# Mutational analysis of a minibinder against a Rhizophagus TLDc domain-containing protein

The target was a TLDc domain-containing protein from Rhizophagus.

Target sequence: MNSSDASFTSIFSKIIYNDKDISSFKLLLRGTRDGFKPRKFHEICDDQSHTVTIIKVRDRNEILGGYNPIAWKSDDDYSYTKGSFIFSFKDNNNIENHILSRSISRFSTIHNRSSSCLEFGLSDLTLLDGRGHCKKYDYEKPIRETADYFLVEEYEVFQIV

Starting binder sequence: MSIEEFYDLALFAYNQATDYGILAIRYKKEGDPEEVRKIAKKHMKELSKLFNEFEEALEKAKNEEEAKKLFIEYNKKLFEAVIKELKQ

All structures and binding outcomes reported here came from computation, not experiment.

## 1. Phe12 to Leu

The Phe12 to Leu variant looked, in the prediction, like a worse binder than the starting design, which remained the incumbent. Both side chains packed from helix 1 against target Arg131 and Tyr149, but binder Tyr7 and Asn15 each lost a hydrogen bond. The aromatic ring may have seated the helix better.

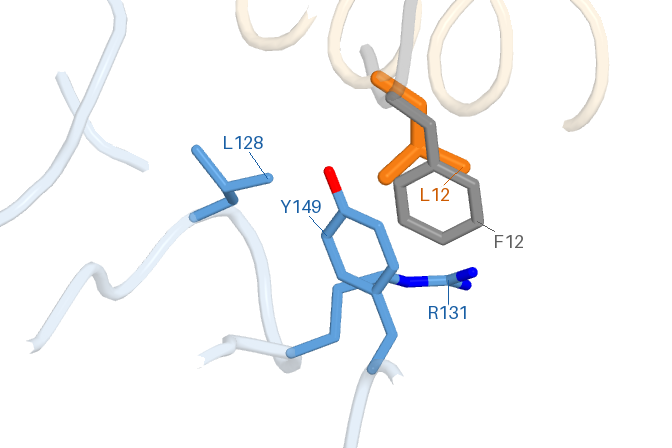
Binder Phe12 (gray) to Leu (orange), with target Leu128, Arg131 and Tyr149 (blue). In every panel, a dashed line is a polar contact in that particular model; the discussion ignores those that don't recur across predictions.

## 2. Glu30 to Gly

Glu30 to Gly was predicted to render the binder less potent than the incumbent. The loop glutamate had no stable target contact, whereas glycine made a backbone hydrogen bond to target Arg106. That gain did not explain the decline; added loop flexibility was one possible cause.

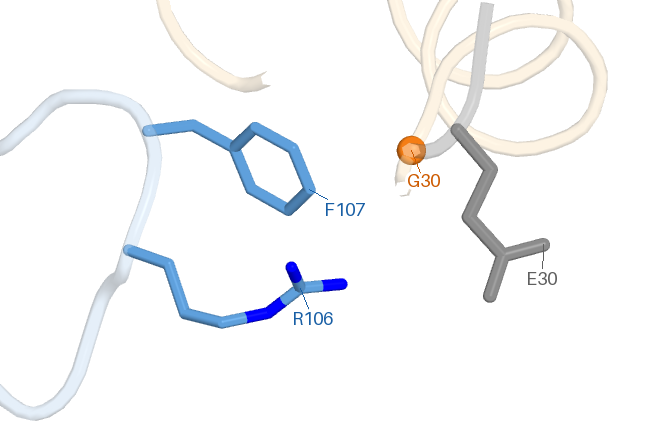
Glu30 to Gly, with target Arg106 and Phe107.

## 3. Ala40 to Leu

Against the target, the modelled Ala40 to Leu variant performed far worse than the incumbent. Alanine in helix 2 had rested against target Tyr78, and the variant could not be placed reliably. The space beside that ring was probably too tight for leucine.

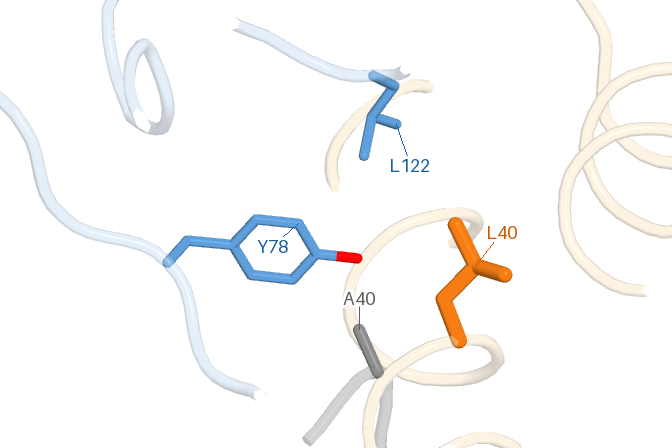
Ala40 to Leu, with target Tyr78 and Leu122.

## 4. Arg26 to Ile

Arg26 to Ile seemed to leave predicted affinity much lower. From helix 1, arginine had formed a hydrogen bond to target Ser108 and a salt bridge with target Asp138. An isoleucine side chain can supply neither, which may explain why no dependable binding mode emerged.

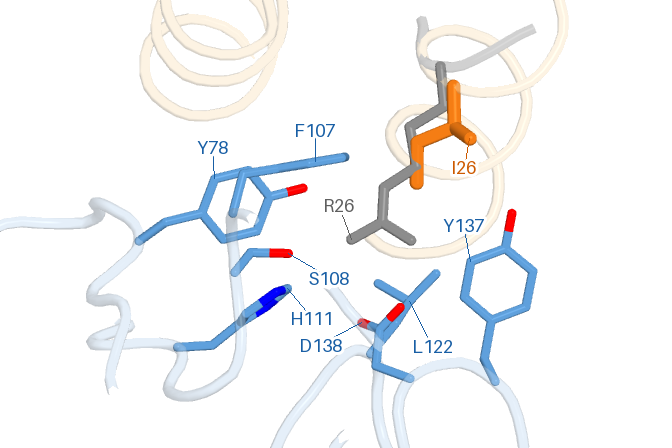
Arg26 to Ile, overlaid on the incumbent's pose, with target Phe107, Ser108 and Asp138.

## 5. Lys41 to Arg

Lys41 to Arg amounted to a downgrade in predicted binding. This helix 2 position kept its packing and salt bridge with target Asp77, but hydrogen bonds to target Arg113 and Ser115 disappeared elsewhere. The bulkier charged group may have shifted the fit.

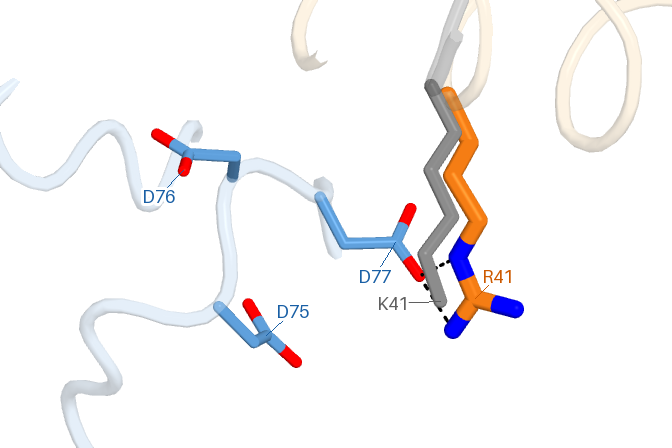
Lys41 to Arg, with target Asp75, Asp76 and Asp77.

## 6. Arg37 to Thr and Lys41 to Glu

The variant combining Arg37 to Thr and Lys41 to Glu looked like a far worse binder in the prediction. Both original residues had formed salt bridges with target Asp77, and Arg37 had also engaged target Tyr78. The variant's placement was uncertain. Losing positive charge beside an acidic patch was a plausible cause, although neither mutation was isolated.

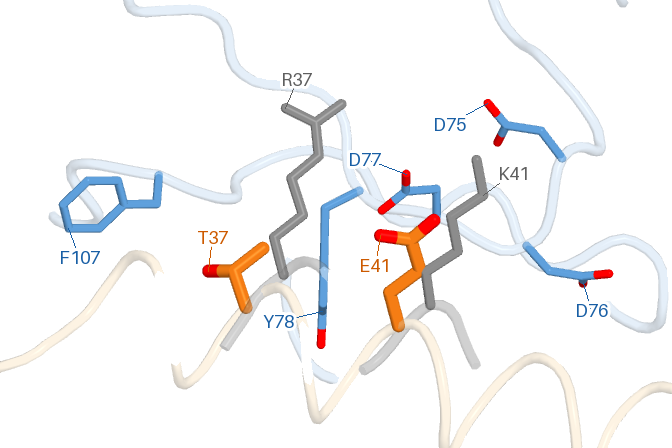
Arg37 to Thr and Lys41 to Glu, with target Asp76, Asp77 and Tyr78.

## 7. Ser48 to Met

Ser48 to Met was expected to make the binder much less potent. Serine in helix 2 had hydrogen-bonded to target Asp76, while methionine only grazed that residue and target Ser114. Binder Asp8 also lost its salt bridge with target Arg131, suggesting that a long nonpolar chain at this polar site disturbed the wider interface.

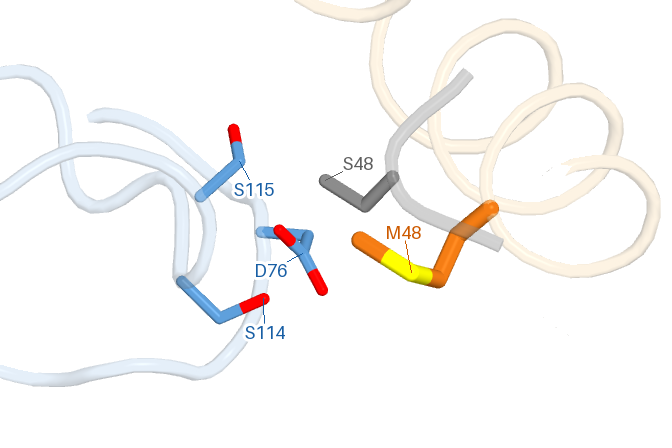
Ser48 to Met, with target Asp76, Ser114 and Ser115.

## 8. Arg26 to Met

The Arg26 to Met variant performed far worse than the incumbent in the computation. It had no well-defined position on the target. Methionine is flexible like arginine but uncharged, so the result again implicated the polar bonds to target Ser108 and Asp138.

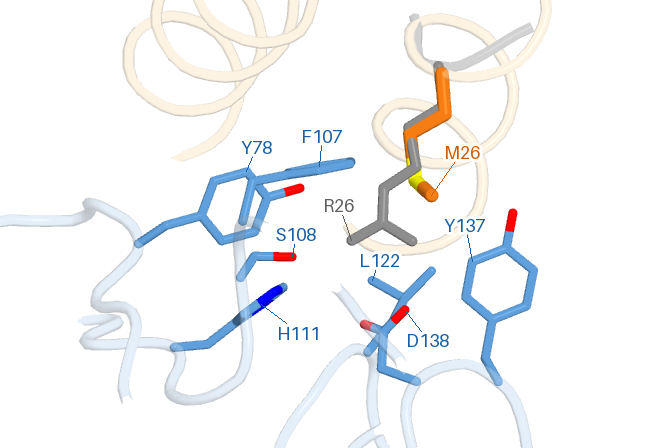
Arg26 to Met, overlaid on the incumbent's pose, with target Phe107, Ser108 and Asp138.

## 9. Ile22 to Val

Ile22 to Val appeared to leave computed affinity lower. Valine, one carbon smaller, still touched target Leu122, but binder Tyr7, Tyr14 and Asn15 lost contacts along the same helix. Isoleucine may have filled this hydrophobic site more completely.

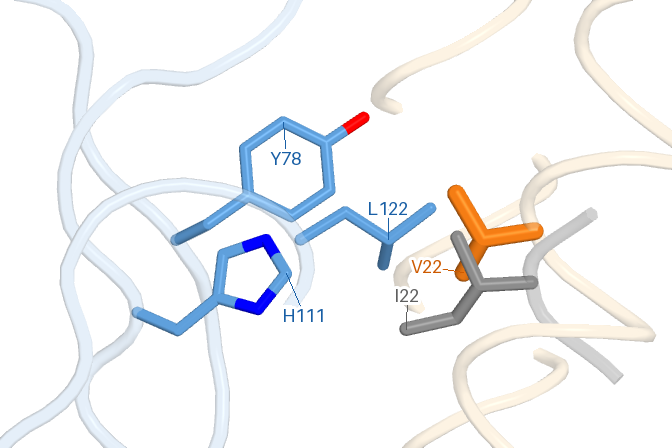
Ile22 to Val, with target Tyr78, His111 and Leu122.

## 10. Asp19 to Glu

Asp19 to Glu was a predicted downgrade to binding. The helix 1 residue retained its packing against target Leu122 and hydrogen bond to Ser123, and added target Tyr137 packing and a Lys135 salt bridge. However, binder Arg37 lost its salt bridge with target Asp77. Accommodating the longer side chain may have cost more than it gained.

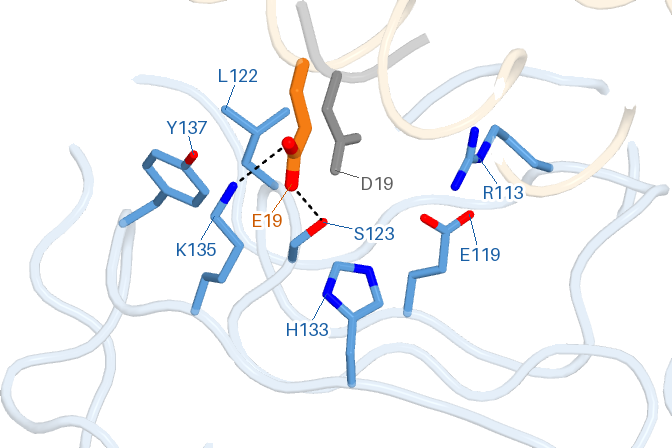
Asp19 to Glu, with target Leu122, Ser123, Lys135 and Tyr137.

## 11. Phe12 to Trp and Leu23 to Arg

With Phe12 to Trp and Leu23 to Arg, the modelled variant looked like a far worse binder. Tryptophan kept target Tyr149 but exchanged Arg131 packing for Leu128 and His133. Further along helix 1, arginine preserved leucine's contacts with target Leu122 and Tyr137 but brought positive charge near Lys135. Repulsion may have contributed, though the two mutations' effects could not be separated.

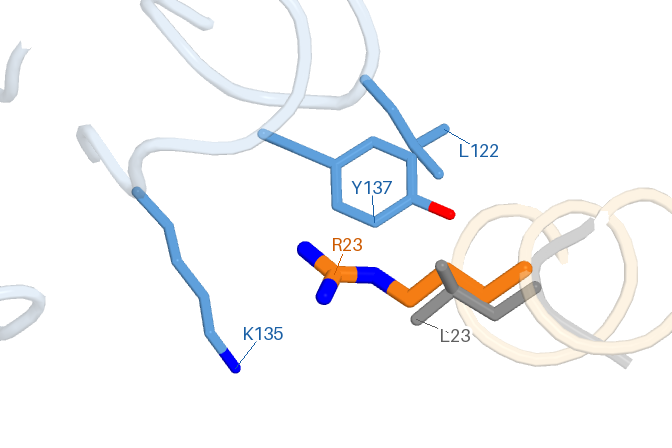
Leu23 to Arg, with target Leu122, Lys135 and Tyr137.

## 12. Asp19 to Lys

Asp19 to Lys was predicted to render the binder far less potent. Lysine lost the hydrogen bond to target Ser123 and scarcely reached Leu122, while binder Leu11 and Phe12 lost packing contacts. Like glutamate, it may have been too long, and its charge probably suited nearby target Arg113 and Lys135 poorly.

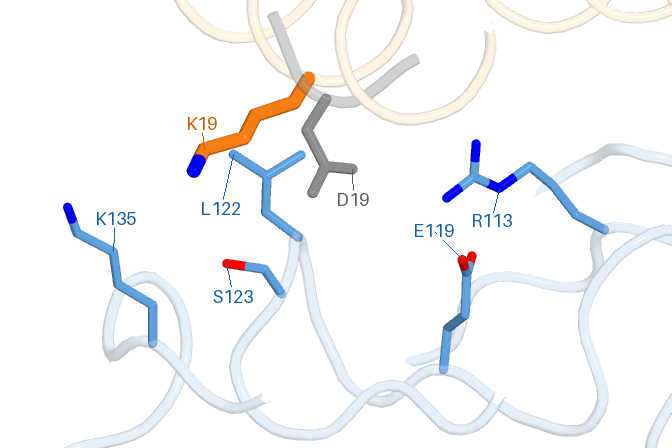
Asp19 to Lys, with target Arg113, Leu122, Ser123 and Lys135.

## 13. Glu4 to Ser

Against the target, the modelled Glu4 to Ser variant performed far worse. Glutamate, early in helix 1, had only brushed target Arg131, and serine made no lasting contact. Binder Tyr7 and Asn15 lost hydrogen bonds, but the local contacts did not explain so large an effect.

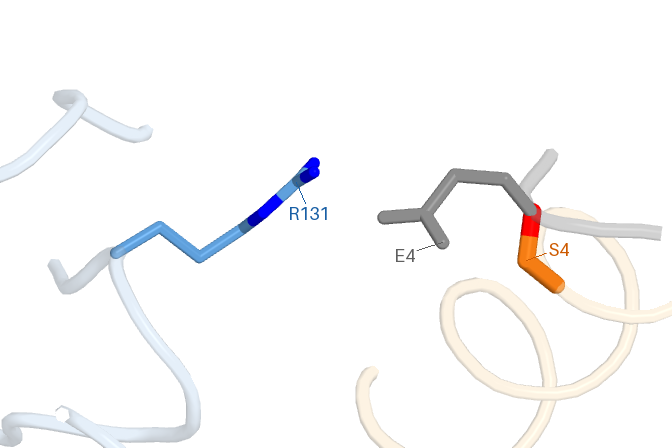
Glu4 to Ser, with target Arg131.

## 14. Tyr7 to Asn and Asn52 to Gln

Together, Tyr7 to Asn and Asn52 to Gln seemed to lower predicted affinity. The shorter Asn7 lost the hydrogen bond to target Asp129. In helix 2, Gln52 lost the bond to target Ser115 and only skimmed Asp76 and Ser114. Either change in reach could have been responsible.

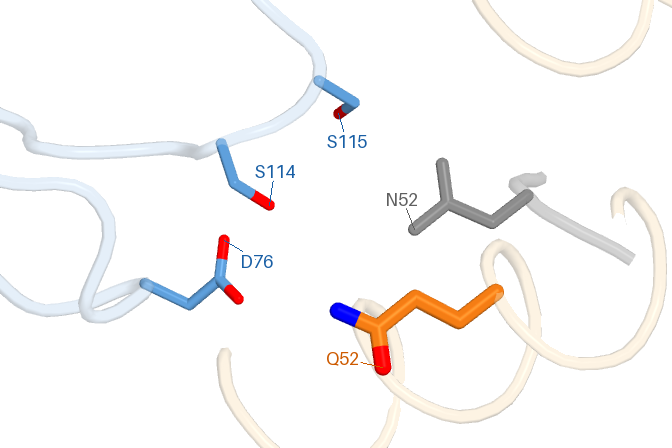
Asn52 to Gln, with target Asp76, Ser114 and Ser115.

## 15. Tyr7 to Phe and Lys41 to Glu

Tyr7 to Phe with Lys41 to Glu represented a large downgrade in computed binding. No trustworthy complex was obtained. Phenylalanine lacked the hydroxyl for bonding to target Asp129, and glutamate reversed the charge that had paired with target Asp77. The parallel with step 6 cast suspicion on Glu41 without isolating it. The starting design was still the incumbent.

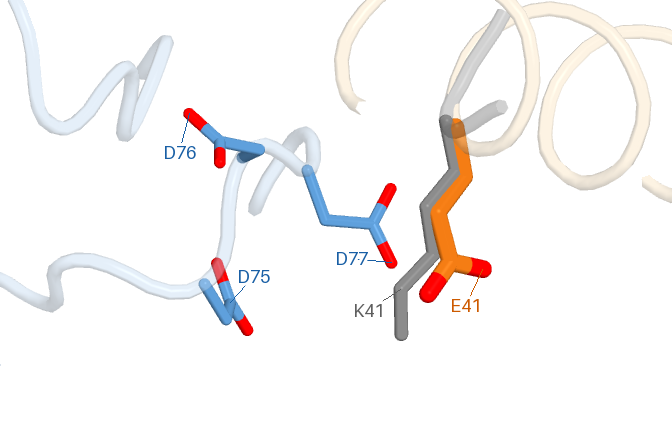
Lys41 to Glu, with target Asp75, Asp76 and Asp77.

## 16. Thr18 to His

The Thr18 to His variant looked like a better binder in the prediction and became the incumbent. Threonine in helix 1 had packed only against target Arg113. Histidine kept that contact and added both packing and a hydrogen bond with target His111. Its larger polar ring apparently reached a partner that threonine could not, outweighing a lost bond between binder Asn15 and target His133.

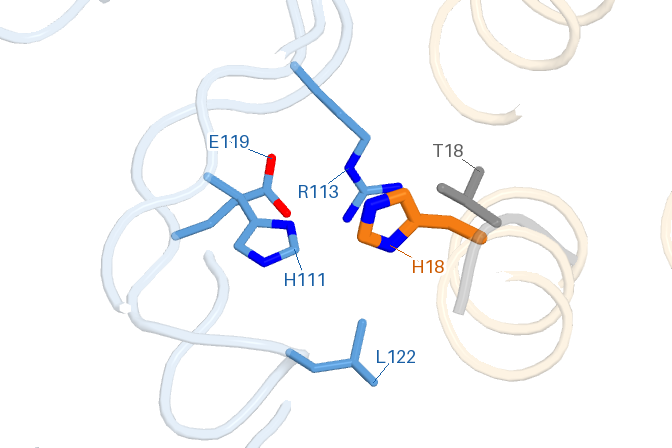
Thr18 to His, with target His111, Arg113, Glu119 and Leu122.

## 17. Ser48 to Ala

Ser48 to Ala was predicted to leave the binder about as potent as the incumbent and was not retained. Alanine gave up hydrogen bonds to target Asp76 and Ser114, while binder Tyr14 replaced Asn52 in bonding to target Ser115. Alongside step 7, this suggested that small size mattered more here than the hydroxyl.

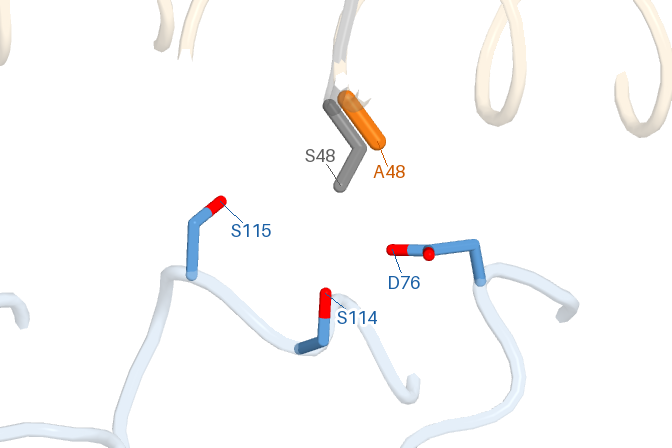
Ser48 to Ala, with target Asp76, Ser114 and Ser115.

## 18. Gln16 to Glu and Asp19 to Val

The modelled variant carrying Gln16 to Glu and Asp19 to Val performed better than the incumbent, and both mutations were kept. In helix 1, glutamine had hardly contacted target Tyr149, whereas glutamate packed against it and formed a hydrogen bond. Valine surrendered the bond to target Ser123 but packed against Tyr137 as well as Leu122, a surface plausibly suited to a compact hydrophobic group. Neither mutation could be credited alone.

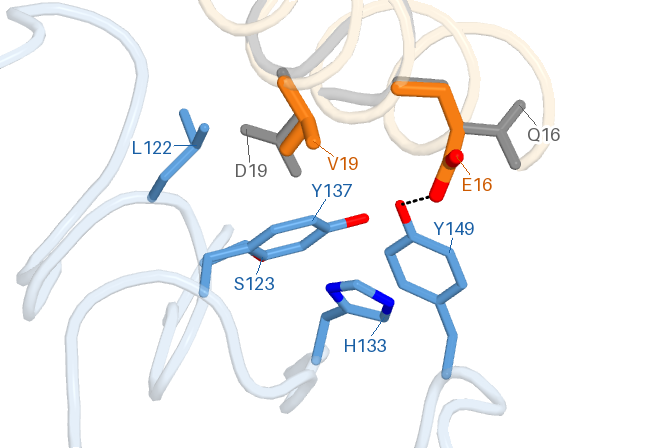
Gln16 to Glu and Asp19 to Val, with target Leu122, Ser123, Tyr137 and Tyr149.

## Final design and interface preferences

The best design combined Gln16 to Glu, Thr18 to His and Asp19 to Val. It had a confidently modelled interface and was predicted to bind far better than the starting design.

Final sequence: MSIEEFYDLALFAYNEAHVYGILAIRYKKEGDPEEVRKIAKKHMKELSKLFNEFEEALEKAKNEEEAKKLFIEYNKKLFEAVIKELKQ

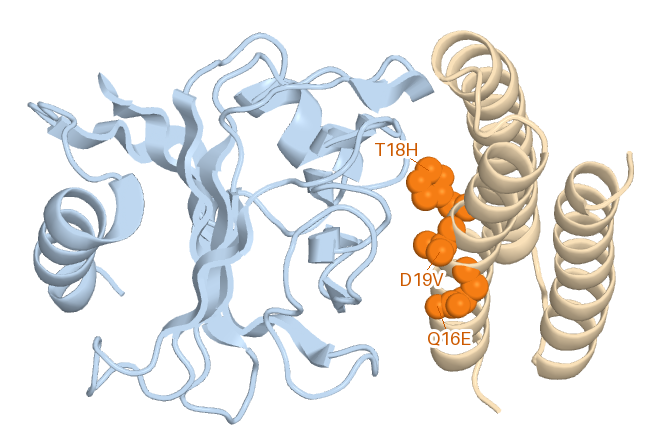
The final complex, with the target pale blue, the binder pale orange and the mutated side chains as orange spheres.

On binder helix 1, the predictions favored Arg26 for polar bonds to target Ser108 and Asp138, His18 against target His111, and Phe12 against target Arg131 and Tyr149. Hydrophobic Val19, Ile22 and Leu23 covered target Leu122, with Val19 favored in combination with Glu16, which bonded to target Tyr149. Binder Tyr7, Asp8 and Asn15 supplied further polar contacts.

On helix 2, the predictions favored positive Arg37 and Lys41 opposite target Asp77, and small residues at binder positions 40 and 48. They disfavored bulk at those two small sites, nonpolar replacements for Arg26, long charged side chains at position 19, and combinations placing glutamate at position 41. They also favored keeping binder Glu4 and Glu30, despite how little those side chains contacted the target.